# Binder substitutions against a Cohaesibacter DUF930 protein

The target is a DUF930 domain-containing protein from Cohaesibacter.

Target sequence: MISHTGKLSLVLLLAMASAYPQAALAMSNKMRAWLKDMVPQERMLQVCNMEAMGKLDADRLVDYTFSSPQIGDQTVKAGGAAYRRNGHWYKVSYSCDTSKDQMQVLKLTYKKGDEIPKDKWTQFNLFN

Starting minibinder sequence: MSKFKKLLKEFDEKFKELSAEEQMKILKELIKEAKSPNELKTLEKYIKEKEEAYKKRVKKGKDEDIVFLLKVELNRIDRLSFEQKQKEK

Computed backbone of the complex, before any changes:
């Protein structure tokens, strides 16, 4: 007596995800010197925000829109952020780990949220 | 005319002739001289306009450094402006 396993149609997955290597922002000597002129917490926040914008293909990111980011010695957790892409604003959260000198992002993960309706942009200080 | 307004006028008149390093040096001074929420808002608007002017060059792989620095300064100015508004409530 043989039991049939279900037929699998499979999955087609081609997950595409393939590697998205962490997109390291190429950093010139000018950018490095400029970032070094900031206090460490600000430097870390800016490199994390810029890495997130690169991964999201965004031209603006506001890290405090819905809640303040939590900033540790080498970490930024922005749980209530917003990003702009192609003229639209979206919710996002991100978690970012940096090098000890806060000059490089070692890891950044994010979770996209819903689009923020245009009639709420002024309430959240979001502009185009 | 305030020192902020004089610097902004000088920067605007010379912007296209300045190197990226010169632009960033003057931007740091403008941020230092911006003392009021209105001055910070004016500076934010002006930097947004300059970032838009560089966007096409970035798509061609040019001037990525200055666009990166402009985006960073916009974020800092936005936060300073927001913090001042919270204090003035």
């Amino acid at each position: 007596m043989i039991s049939h396993t279900g037929k699998l149609s499979l999955v087609l997955l081609l997950a595409m995800a393939s590697a998205y290597p962490q997109a390291a922002l190429a950093m010139s000597n000018k950018m490095r010197a400029w970032l070094k002129d900031m206090v460490p917490q600000e430097r870390m926040l800016q490199v994390c925000n810029m890495e997130a914008m690169g991964k999201l293909d965004a031209d603006r990111l506001v890290d405090y829109t819905f809640s303040s980011p939590q900033i540790g010695d080498q970490t930024v957790k922005a749980g209530g952020a917003a990003y702009r892409r192609n003229g639209h604003w979206y919710k996002v959260s991100y978690s970012c780990d940096t090098s000890k000198d806060q000059m490089q992002v070692l890891k950044l993960t994010y979770k996209k949220g819903d689009e923020i309706p245009k009639d709420k942009w002024t309430q959240f200080n979001l502009f185009n | 005319m305030s020192k902020f307004k004089k610097l902004l006028k000088e920067f605007d008149e010379k912007f296209k002739e300045l190197s990226a390093e010169e632009q960033m040096k003057i931007l740091k001074e403008l941020i230092k001289e911006a003392k009021s929420p209105n001055e910070l808002k004016t500076l934010e608007k002006y930097i947004k306009e300059k970032e838009e002017a560089y966007k096409k060059r970035v798509k061609k792989g040019k001037d990525e450094d200055i666009v990166f620095l402009l985006k960073v300064e916009l974020n800092r100015i936005d936060r300073l402006s927001f913090e001042q508004k919270q204090k003035e409530k």

Nothing here is measured: every structure and every effect on binding is a computed prediction.

## Helix 4 and its neighbours

Candidate 1 changes binder tyrosine 46 to lysine and aspartate 78 to glutamate. From what the model says, the pair likely enhances binding over the starting design. Position 46, in helix 3, has no stable target contact in either form. In helix 4, the longer Glu78 keeps the aspartate's salt bridge to target Arg60 and its backbone hydrogen bond to target Tyr64. Elsewhere, binder Ala20 now meets target Lys30, and binder Asp65 meets target Trp34. Neither substitution can be credited alone, and both carry forward as the current lead.

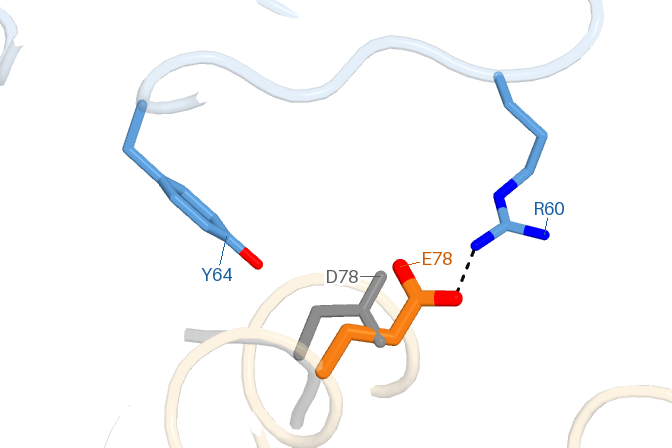
Aspartate 78 to glutamate beside target Arg60 and Tyr64, with the old side chain gray, the new one orange and target residues blue. The close-ups each come from a single predicted structure, whose polar contacts are dashed; the text counts only contacts that most of the models share.

Candidate 2 changes aspartate 65 to histidine and leucine 69 to tyrosine, both in helix 4. Under these substitutions, predicted affinity holds about steady. Binder Asp65 hydrogen-bonds to target Ser28 and touches Met31 and Trp34, whereas the histidine rests against target Lys30. The tyrosine, like the leucine, lies on target Trp34. The binder shifts, losing some contacts and picking up others at target Val62, Phe66 and Ser67, which may amount to an even trade. The current lead stays.

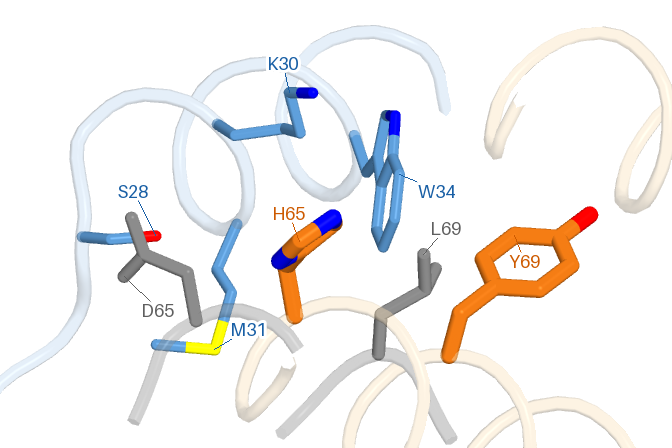
Aspartate 65 to histidine and leucine 69 to tyrosine, with target Ser28, Lys30, Met31 and Trp34.

Candidate 3 changes phenylalanine 68 to proline and phenylalanine 82 to valine. This variant is predicted to lose much of its affinity. In the current lead, binder Phe68 sits among target Met31, Trp34, Leu35 and Met50, and binder Phe82 leans on target Tyr64. The variant cannot be placed on the target with confidence. Losing both rings plausibly costs nonpolar contact, and proline may also distort helix 4.

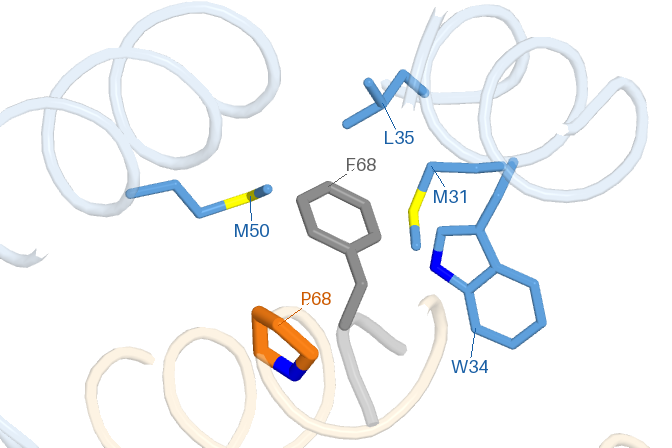
Phenylalanine 68 to proline, with target Met31, Trp34, Leu35 and Met50.

Candidate 4 changes phenylalanine 68 to lysine and leucine 69 to lysine. It is expected to bind far more weakly than the current lead. The original pair covers the oily patch formed by target Met31, Trp34, Leu35 and Met50. No reliable complex emerges with the lysines, perhaps because that patch offers nothing to repay the cost of burying their charges.

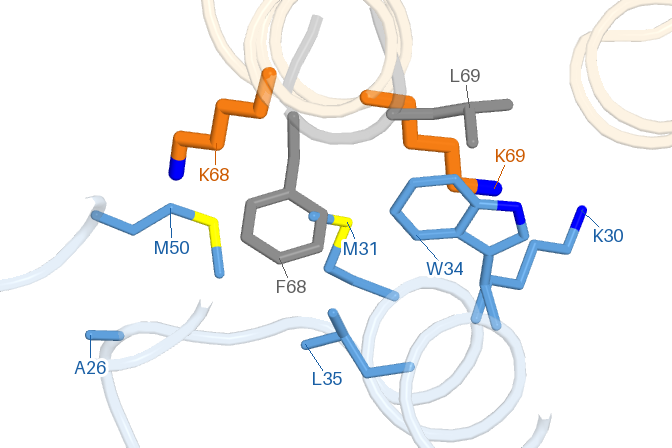
Phenylalanine 68 and leucine 69 each to lysine, with target residues including Met31, Trp34, Leu35 and Met50.

Candidate 5 changes aspartate 65 to methionine and arginine 79 to phenylalanine. After these substitutions, the binder is predicted to bind much more loosely. Methionine cannot reproduce the aspartate's hydrogen bond to target Ser28. Binder Arg79 lies against target Tyr64 and forms salt bridges with target Glu42 and Asp63, which an uncharged ring cannot do. Those losses may matter, but the variant's placement is too uncertain to confirm it.

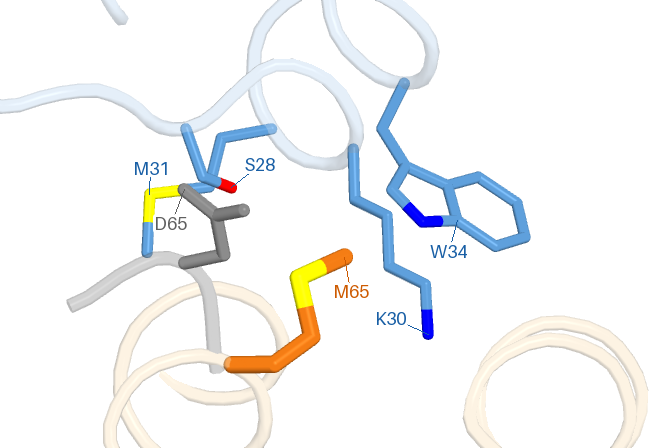
Aspartate 65 to methionine, with target Ser28, Lys30, Met31 and Trp34.

Candidate 6 changes lysine 28 to methionine in helix 2 and leucine 74 to valine in helix 4. According to the model, binding likely diminishes sharply. In the current lead, the lysine pairs with target Asp37 and the leucine touches target Arg60. Methionine removes the charge, while valine is shorter than leucine and less suited to a helix. With no dependable arrangement for the variant, either could be responsible.

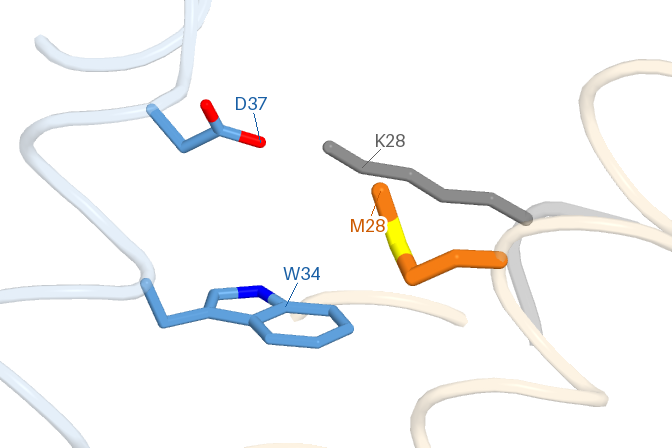
Lysine 28 to methionine, with target Trp34 and Asp37.

Candidate 7 changes isoleucine 77 to leucine and leucine 80 to isoleucine, both in helix 4. Under this exchange, predicted affinity goes up markedly. Neither position holds a steady contact with the target, before or after. Elsewhere, binder Met24 gains contact with target Lys30, and binder Leu27 and Lys28 settle against target Trp34. Other contacts go, including the salt bridge from binder Arg76 to target Glu42. The effect looks indirect: altered side-chain branching may adjust how the helices fit together and present helix 2. This becomes the current lead.

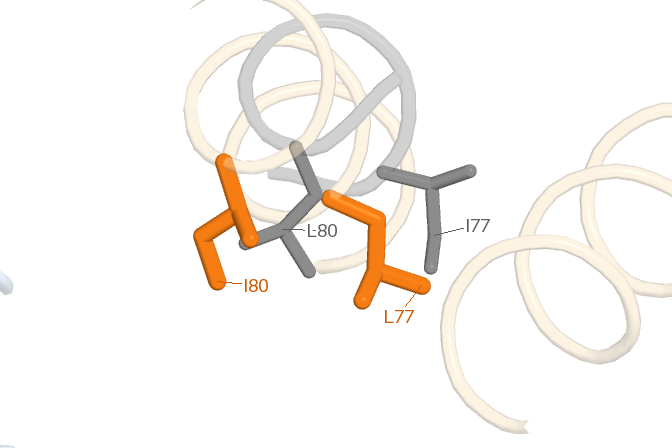
Isoleucine 77 to leucine and leucine 80 to isoleucine, with no target residue near enough to draw.

## Around target Trp34, Gln46 and Arg60

Candidate 8 changes aspartate 65 to lysine and valine 72 to arginine. The variant loses a great deal of predicted affinity. In the current lead, binder Asp65 contacts target Ser28 and Met31, while binder Val72 nestles against target Met38 and Gln46, with a backbone hydrogen bond to the latter. The model finds no trustworthy fit for the variant. Arginine may be too large and polar for the valine's place, though the charge reversal at 65 could contribute.

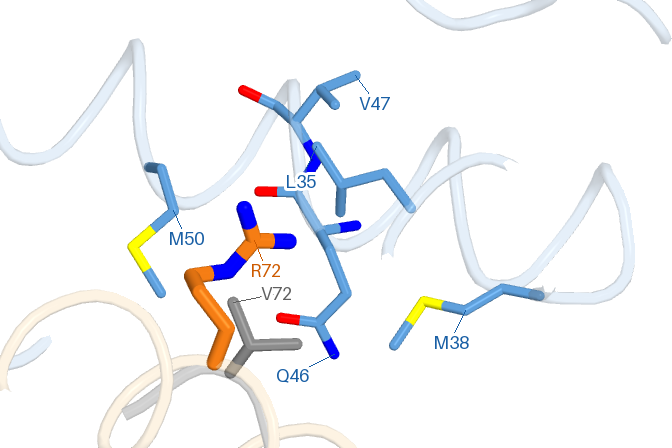
Valine 72 to arginine, laid onto the earlier design's pose, with target Leu35, Met38, Gln46, Val47 and Met50.

Candidate 9 changes leucine 27 to tyrosine and aspartate 65 to asparagine. Its expected binding is far weaker than that of the current lead. Binder Leu27 reaches target Trp34 from helix 2, where a bulkier tyrosine might not fit. Asparagine drops the aspartate's charge but could in principle still hydrogen-bond to target Ser28. The modelled complex is too doubtful to check either idea.

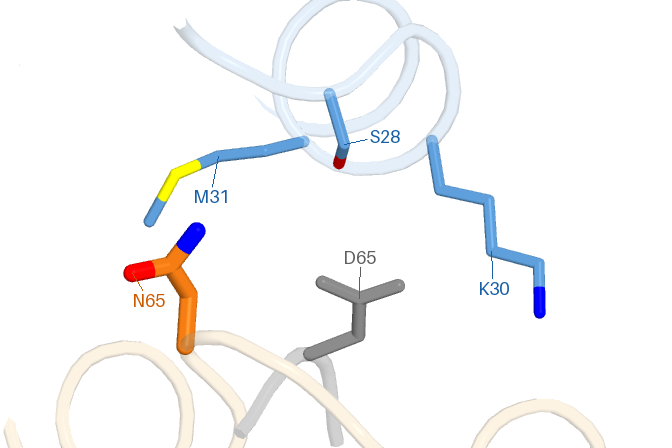
Aspartate 65 to asparagine, with target Ser28, Lys30 and Met31.

Candidate 10 changes leucine 74 to phenylalanine and lysine 85 to histidine, both in helix 4. Afterwards, the binder is predicted to hold the target much more loosely. Binder Leu74 only grazes target Arg60, and binder Lys85 has no lasting target contact. The variant has no reliable placement, and these sparse contacts do not explain why.

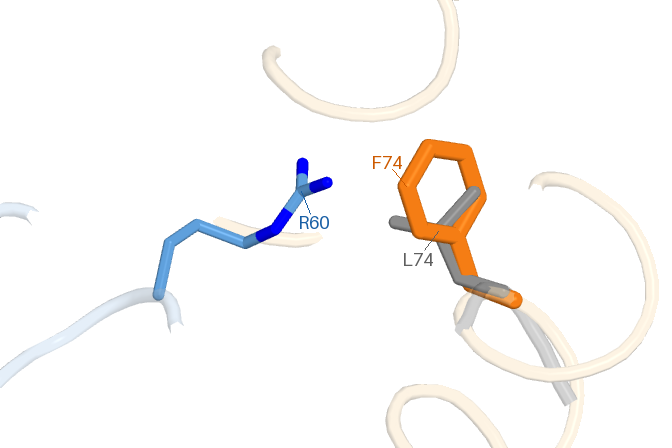
Leucine 74 to phenylalanine, with target Arg60.

Candidate 11 changes valine 72 to isoleucine and glutamate 73 to leucine. From what the model says, this likely diminishes binding severely. The isoleucine still touches target Met38 and Gln46 but lacks the valine's backbone hydrogen bond. The leucine stays against target Trp34 but cannot hydrogen-bond to it as the glutamate does. The binder moves, pulling its Leu27 and Ile31 off that tryptophan. Extra nonpolar bulk here seems a poor replacement for close fit and polar pairing.

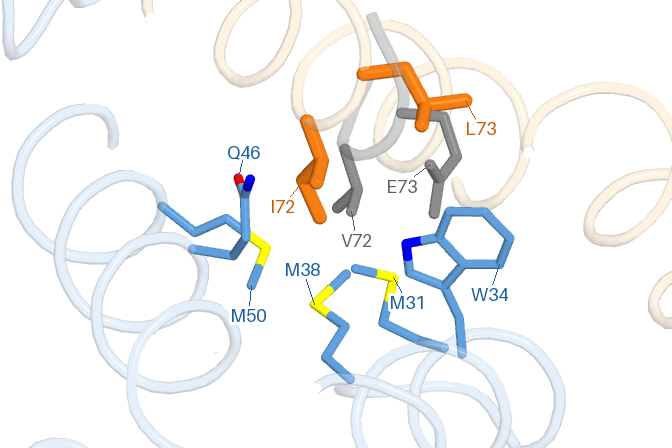
Valine 72 to isoleucine and glutamate 73 to leucine, with target Met31, Trp34, Met38, Gln46 and Met50.

Candidate 12 changes glutamate 73 to arginine and arginine 76 to glutamate. Under this charge swap, computed affinity goes down. Binder Glu73 hydrogen-bonds to target Trp34 and binder Arg76 rests on target Glu42, but neither replacement keeps a stable contact in the shifted complex. Arginine cannot accept a hydrogen bond from the tryptophan ring, and the new glutamate may be repelled by target Glu42.

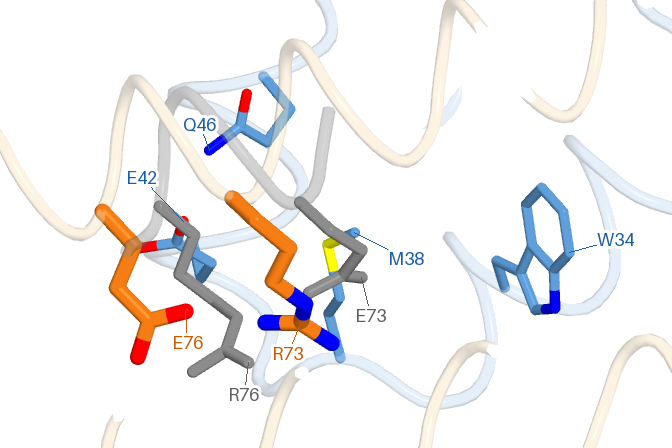
Glutamate 73 to arginine and arginine 76 to glutamate, with target Trp34, Met38, Glu42 and Gln46.

Candidate 13 changes leucine 69 to methionine and valine 72 to glutamine. This variant suffers a large predicted loss of affinity. The methionine keeps the leucine's contact with target Trp34 and adds target Lys30 and Met31. The glutamine leaves target Met38 for Trp34 and hydrogen-bonds to target Gln46 and Asn49. However, the binder repositions, and its Met24, Leu27 and Ile31 lose contacts with target Lys30 or Trp34. The local gains may come at the expense of helix 2.

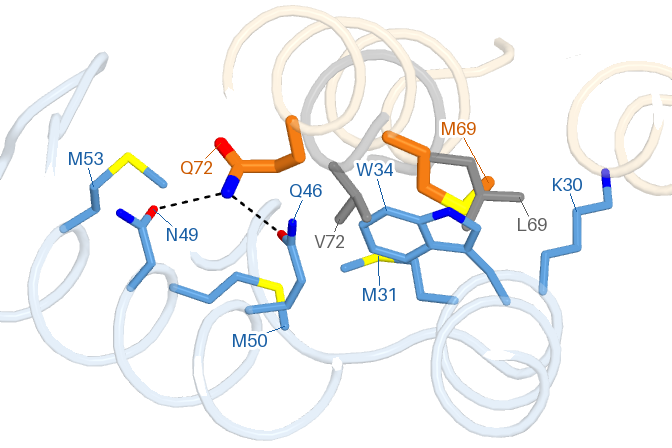
Leucine 69 to methionine and valine 72 to glutamine, with target residues including Lys30, Met31, Trp34, Gln46 and Asn49.

Candidate 14 changes phenylalanine 68 to isoleucine and glutamate 73 to phenylalanine. It is expected to show much weaker binding than the current lead. Binder Phe68 reaches target Met31 and Leu35, whereas the isoleucine reaches only the methionine. The new ring at 73 finds no steady partner, so the hydrogen bond to target Trp34 disappears. The binder also sits differently, suggesting that a ring at 73 cannot make up for these losses.

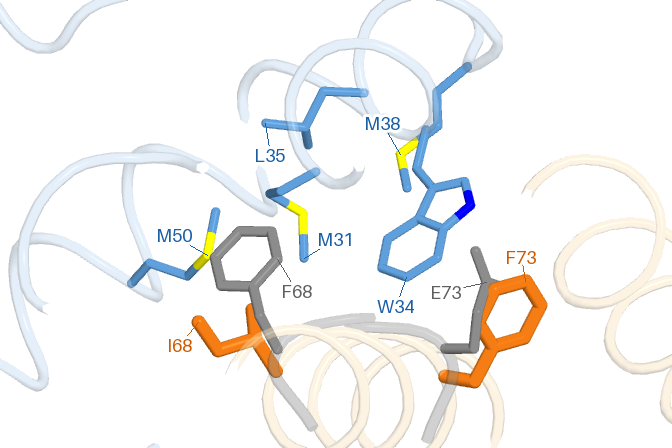
Phenylalanine 68 to isoleucine and glutamate 73 to phenylalanine, with target Met31, Trp34, Leu35, Met38 and Met50.

## The faces of helices 3 and 4

Candidate 15 changes glutamate 51 to lysine in helix 3 and leucine 74 to glycine in helix 4. After these substitutions, predicted binding is far looser. Binder Glu51 forms a salt bridge with target Arg60, which binder Leu74 lightly brushes. Lysine could repel that arginine, and flexible glycine could destabilize helix 4, but the model offers no credible complex in which to tell them apart.

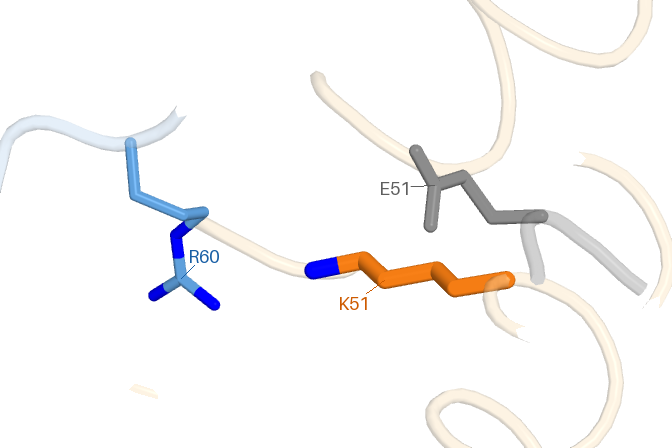
Glutamate 51 to lysine, with target Arg60.

Candidate 16 changes asparagine 75 to phenylalanine and arginine 76 to lysine. By the model's account, the pair likely diminishes binding. The asparagine's hydrogen bond to target Gln46 gives way to a ring spread across target Leu45, Gln46, Asn49, Asp63 and Tyr64. The lysine forms a salt bridge with target Glu42, which the arginine only touches. Meanwhile the binder shifts, and its Leu27 and Lys28 no longer lie against target Trp34. Covering a mostly polar surface with a ring may not repay that loss.

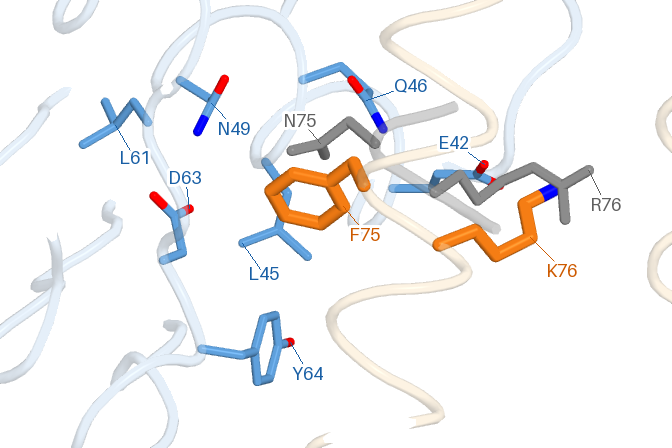
Asparagine 75 to phenylalanine and arginine 76 to lysine, with target residues including Glu42, Leu45, Gln46, Asn49, Asp63 and Tyr64.

Candidate 17 changes glutamate 51 to proline and lysine 85 to isoleucine. Under these substitutions, modelled affinity drops steeply. Proline loses the glutamate's salt bridge to target Arg60, and position 85 has no stable target contact either way. The binder reorients, with its Met24 and Leu27 leaving target Trp34. Proline may disturb helix 3 enough to affect the whole binding face, though its effect is not isolated.

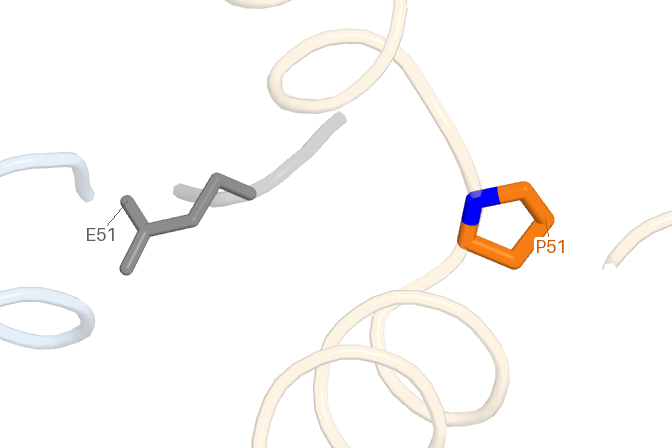
Glutamate 51 to proline, with the old binder laid onto the new pose and no target residue near enough to draw.

Candidate 18 changes glutamate 51 to tyrosine and aspartate 65 to leucine. This variant gains substantially in predicted affinity. In place of the glutamate's salt bridge, the tyrosine lies against target Arg60 and hydrogen-bonds to the backbone of target Asp59. The leucine gives up the hydrogen bond to target Ser28, keeps contact with Met31 and adds Lys30, whose long hydrocarbon stem plausibly suits it. Binder Glu52 gains a salt bridge to target Arg84 and binder Phe68 reaches target Met27, while binder Lys28 loses its bridge to target Asp37. The two contributions cannot be separated, and both substitutions enter the current lead.

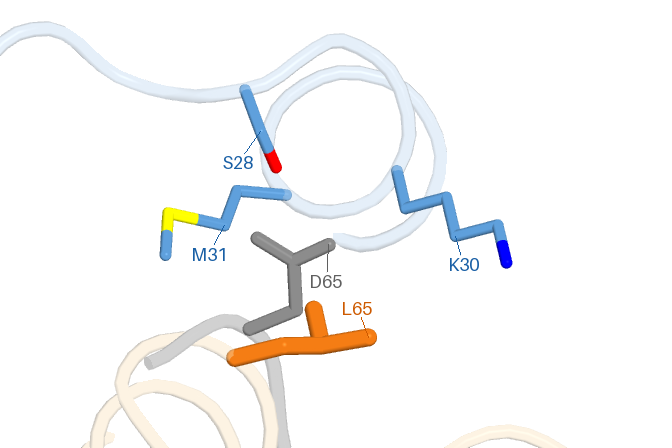
Aspartate 65 to leucine, with target Ser28, Lys30 and Met31.

Candidate 19 changes glutamate 52 to aspartate and glutamate 73 to aspartate. It is expected to bind far more weakly than the current lead. Binder Asp52 preserves the salt bridge to target Arg84, but binder Asp73 neither touches nor hydrogen-bonds to target Trp34 in any steady way. The binder shifts, and its Leu27 and Ile31 leave that ring too. Since the charges are unchanged, shorter reach is the likely cause, more visibly at 73. The current lead stays.

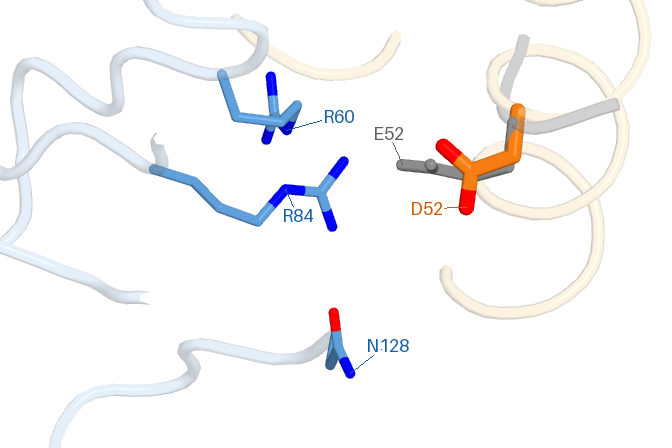
Glutamate 52 to aspartate, with target Arg60, Arg84 and Asn128.

## The whole interface

The best design overall is candidate 18, predicted to bind far more strongly than the start, with a confidently modelled interface. It carries tyrosine 46 to lysine, glutamate 51 to tyrosine, aspartate 65 to leucine, isoleucine 77 to leucine, aspartate 78 to glutamate and leucine 80 to isoleucine.

Final sequence: MSKFKKLLKEFDEKFKELSAEEQMKILKELIKEAKSPNELKTLEKKIKEKYEAYKKRVKKGKDELIVFLLKVELNRLERISFEQKQKEK

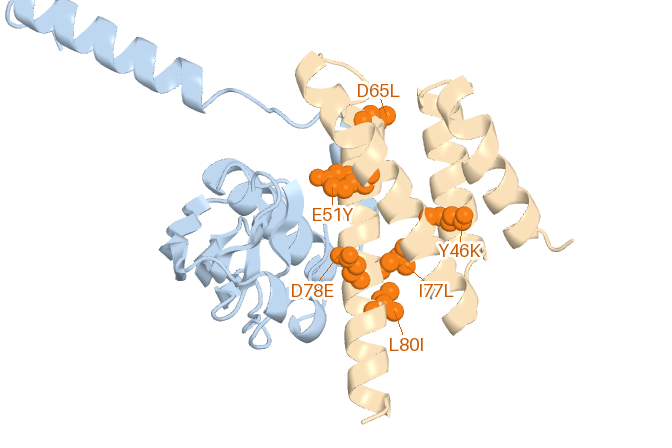
The whole final complex, with the target pale blue, the binder pale orange and side chains that differ from the start as orange spheres.

Because every candidate pairs two substitutions, preferences at single positions remain inferences. The predictions favor a binder that surrounds target Trp34, using Met24, Leu27, Lys28 and Ile31 from helix 2, Leu69 from helix 4, and a glutamate at 73 long enough to hydrogen-bond to the ring. On the adjoining methionine-rich surface, they favor nonpolar binder residues: leucine at 65, phenylalanine at 68 and a compact valine at 72.

On the more polar side, they favor binder Tyr51 and Glu78 at target Arg60, and a small hydrogen-bonding residue at binder position 75. Complementary charges link binder Glu52 to target Arg84, binder Lys55 to target Asp59 and binder Arg79 to target Glu42, while binder Phe82 supplies a ring against target Tyr64. The pairing of binder Leu77 and Ile80 is also favored, although neither steadily touches the target.

The predictions disfavor variants with proline or glycine in the contacting helices, lysines at 68 and 69, larger residues at 72, or a replacement for glutamate 73. They also argue against adding local contacts at the cost of drawing helix 2 away from target Trp34.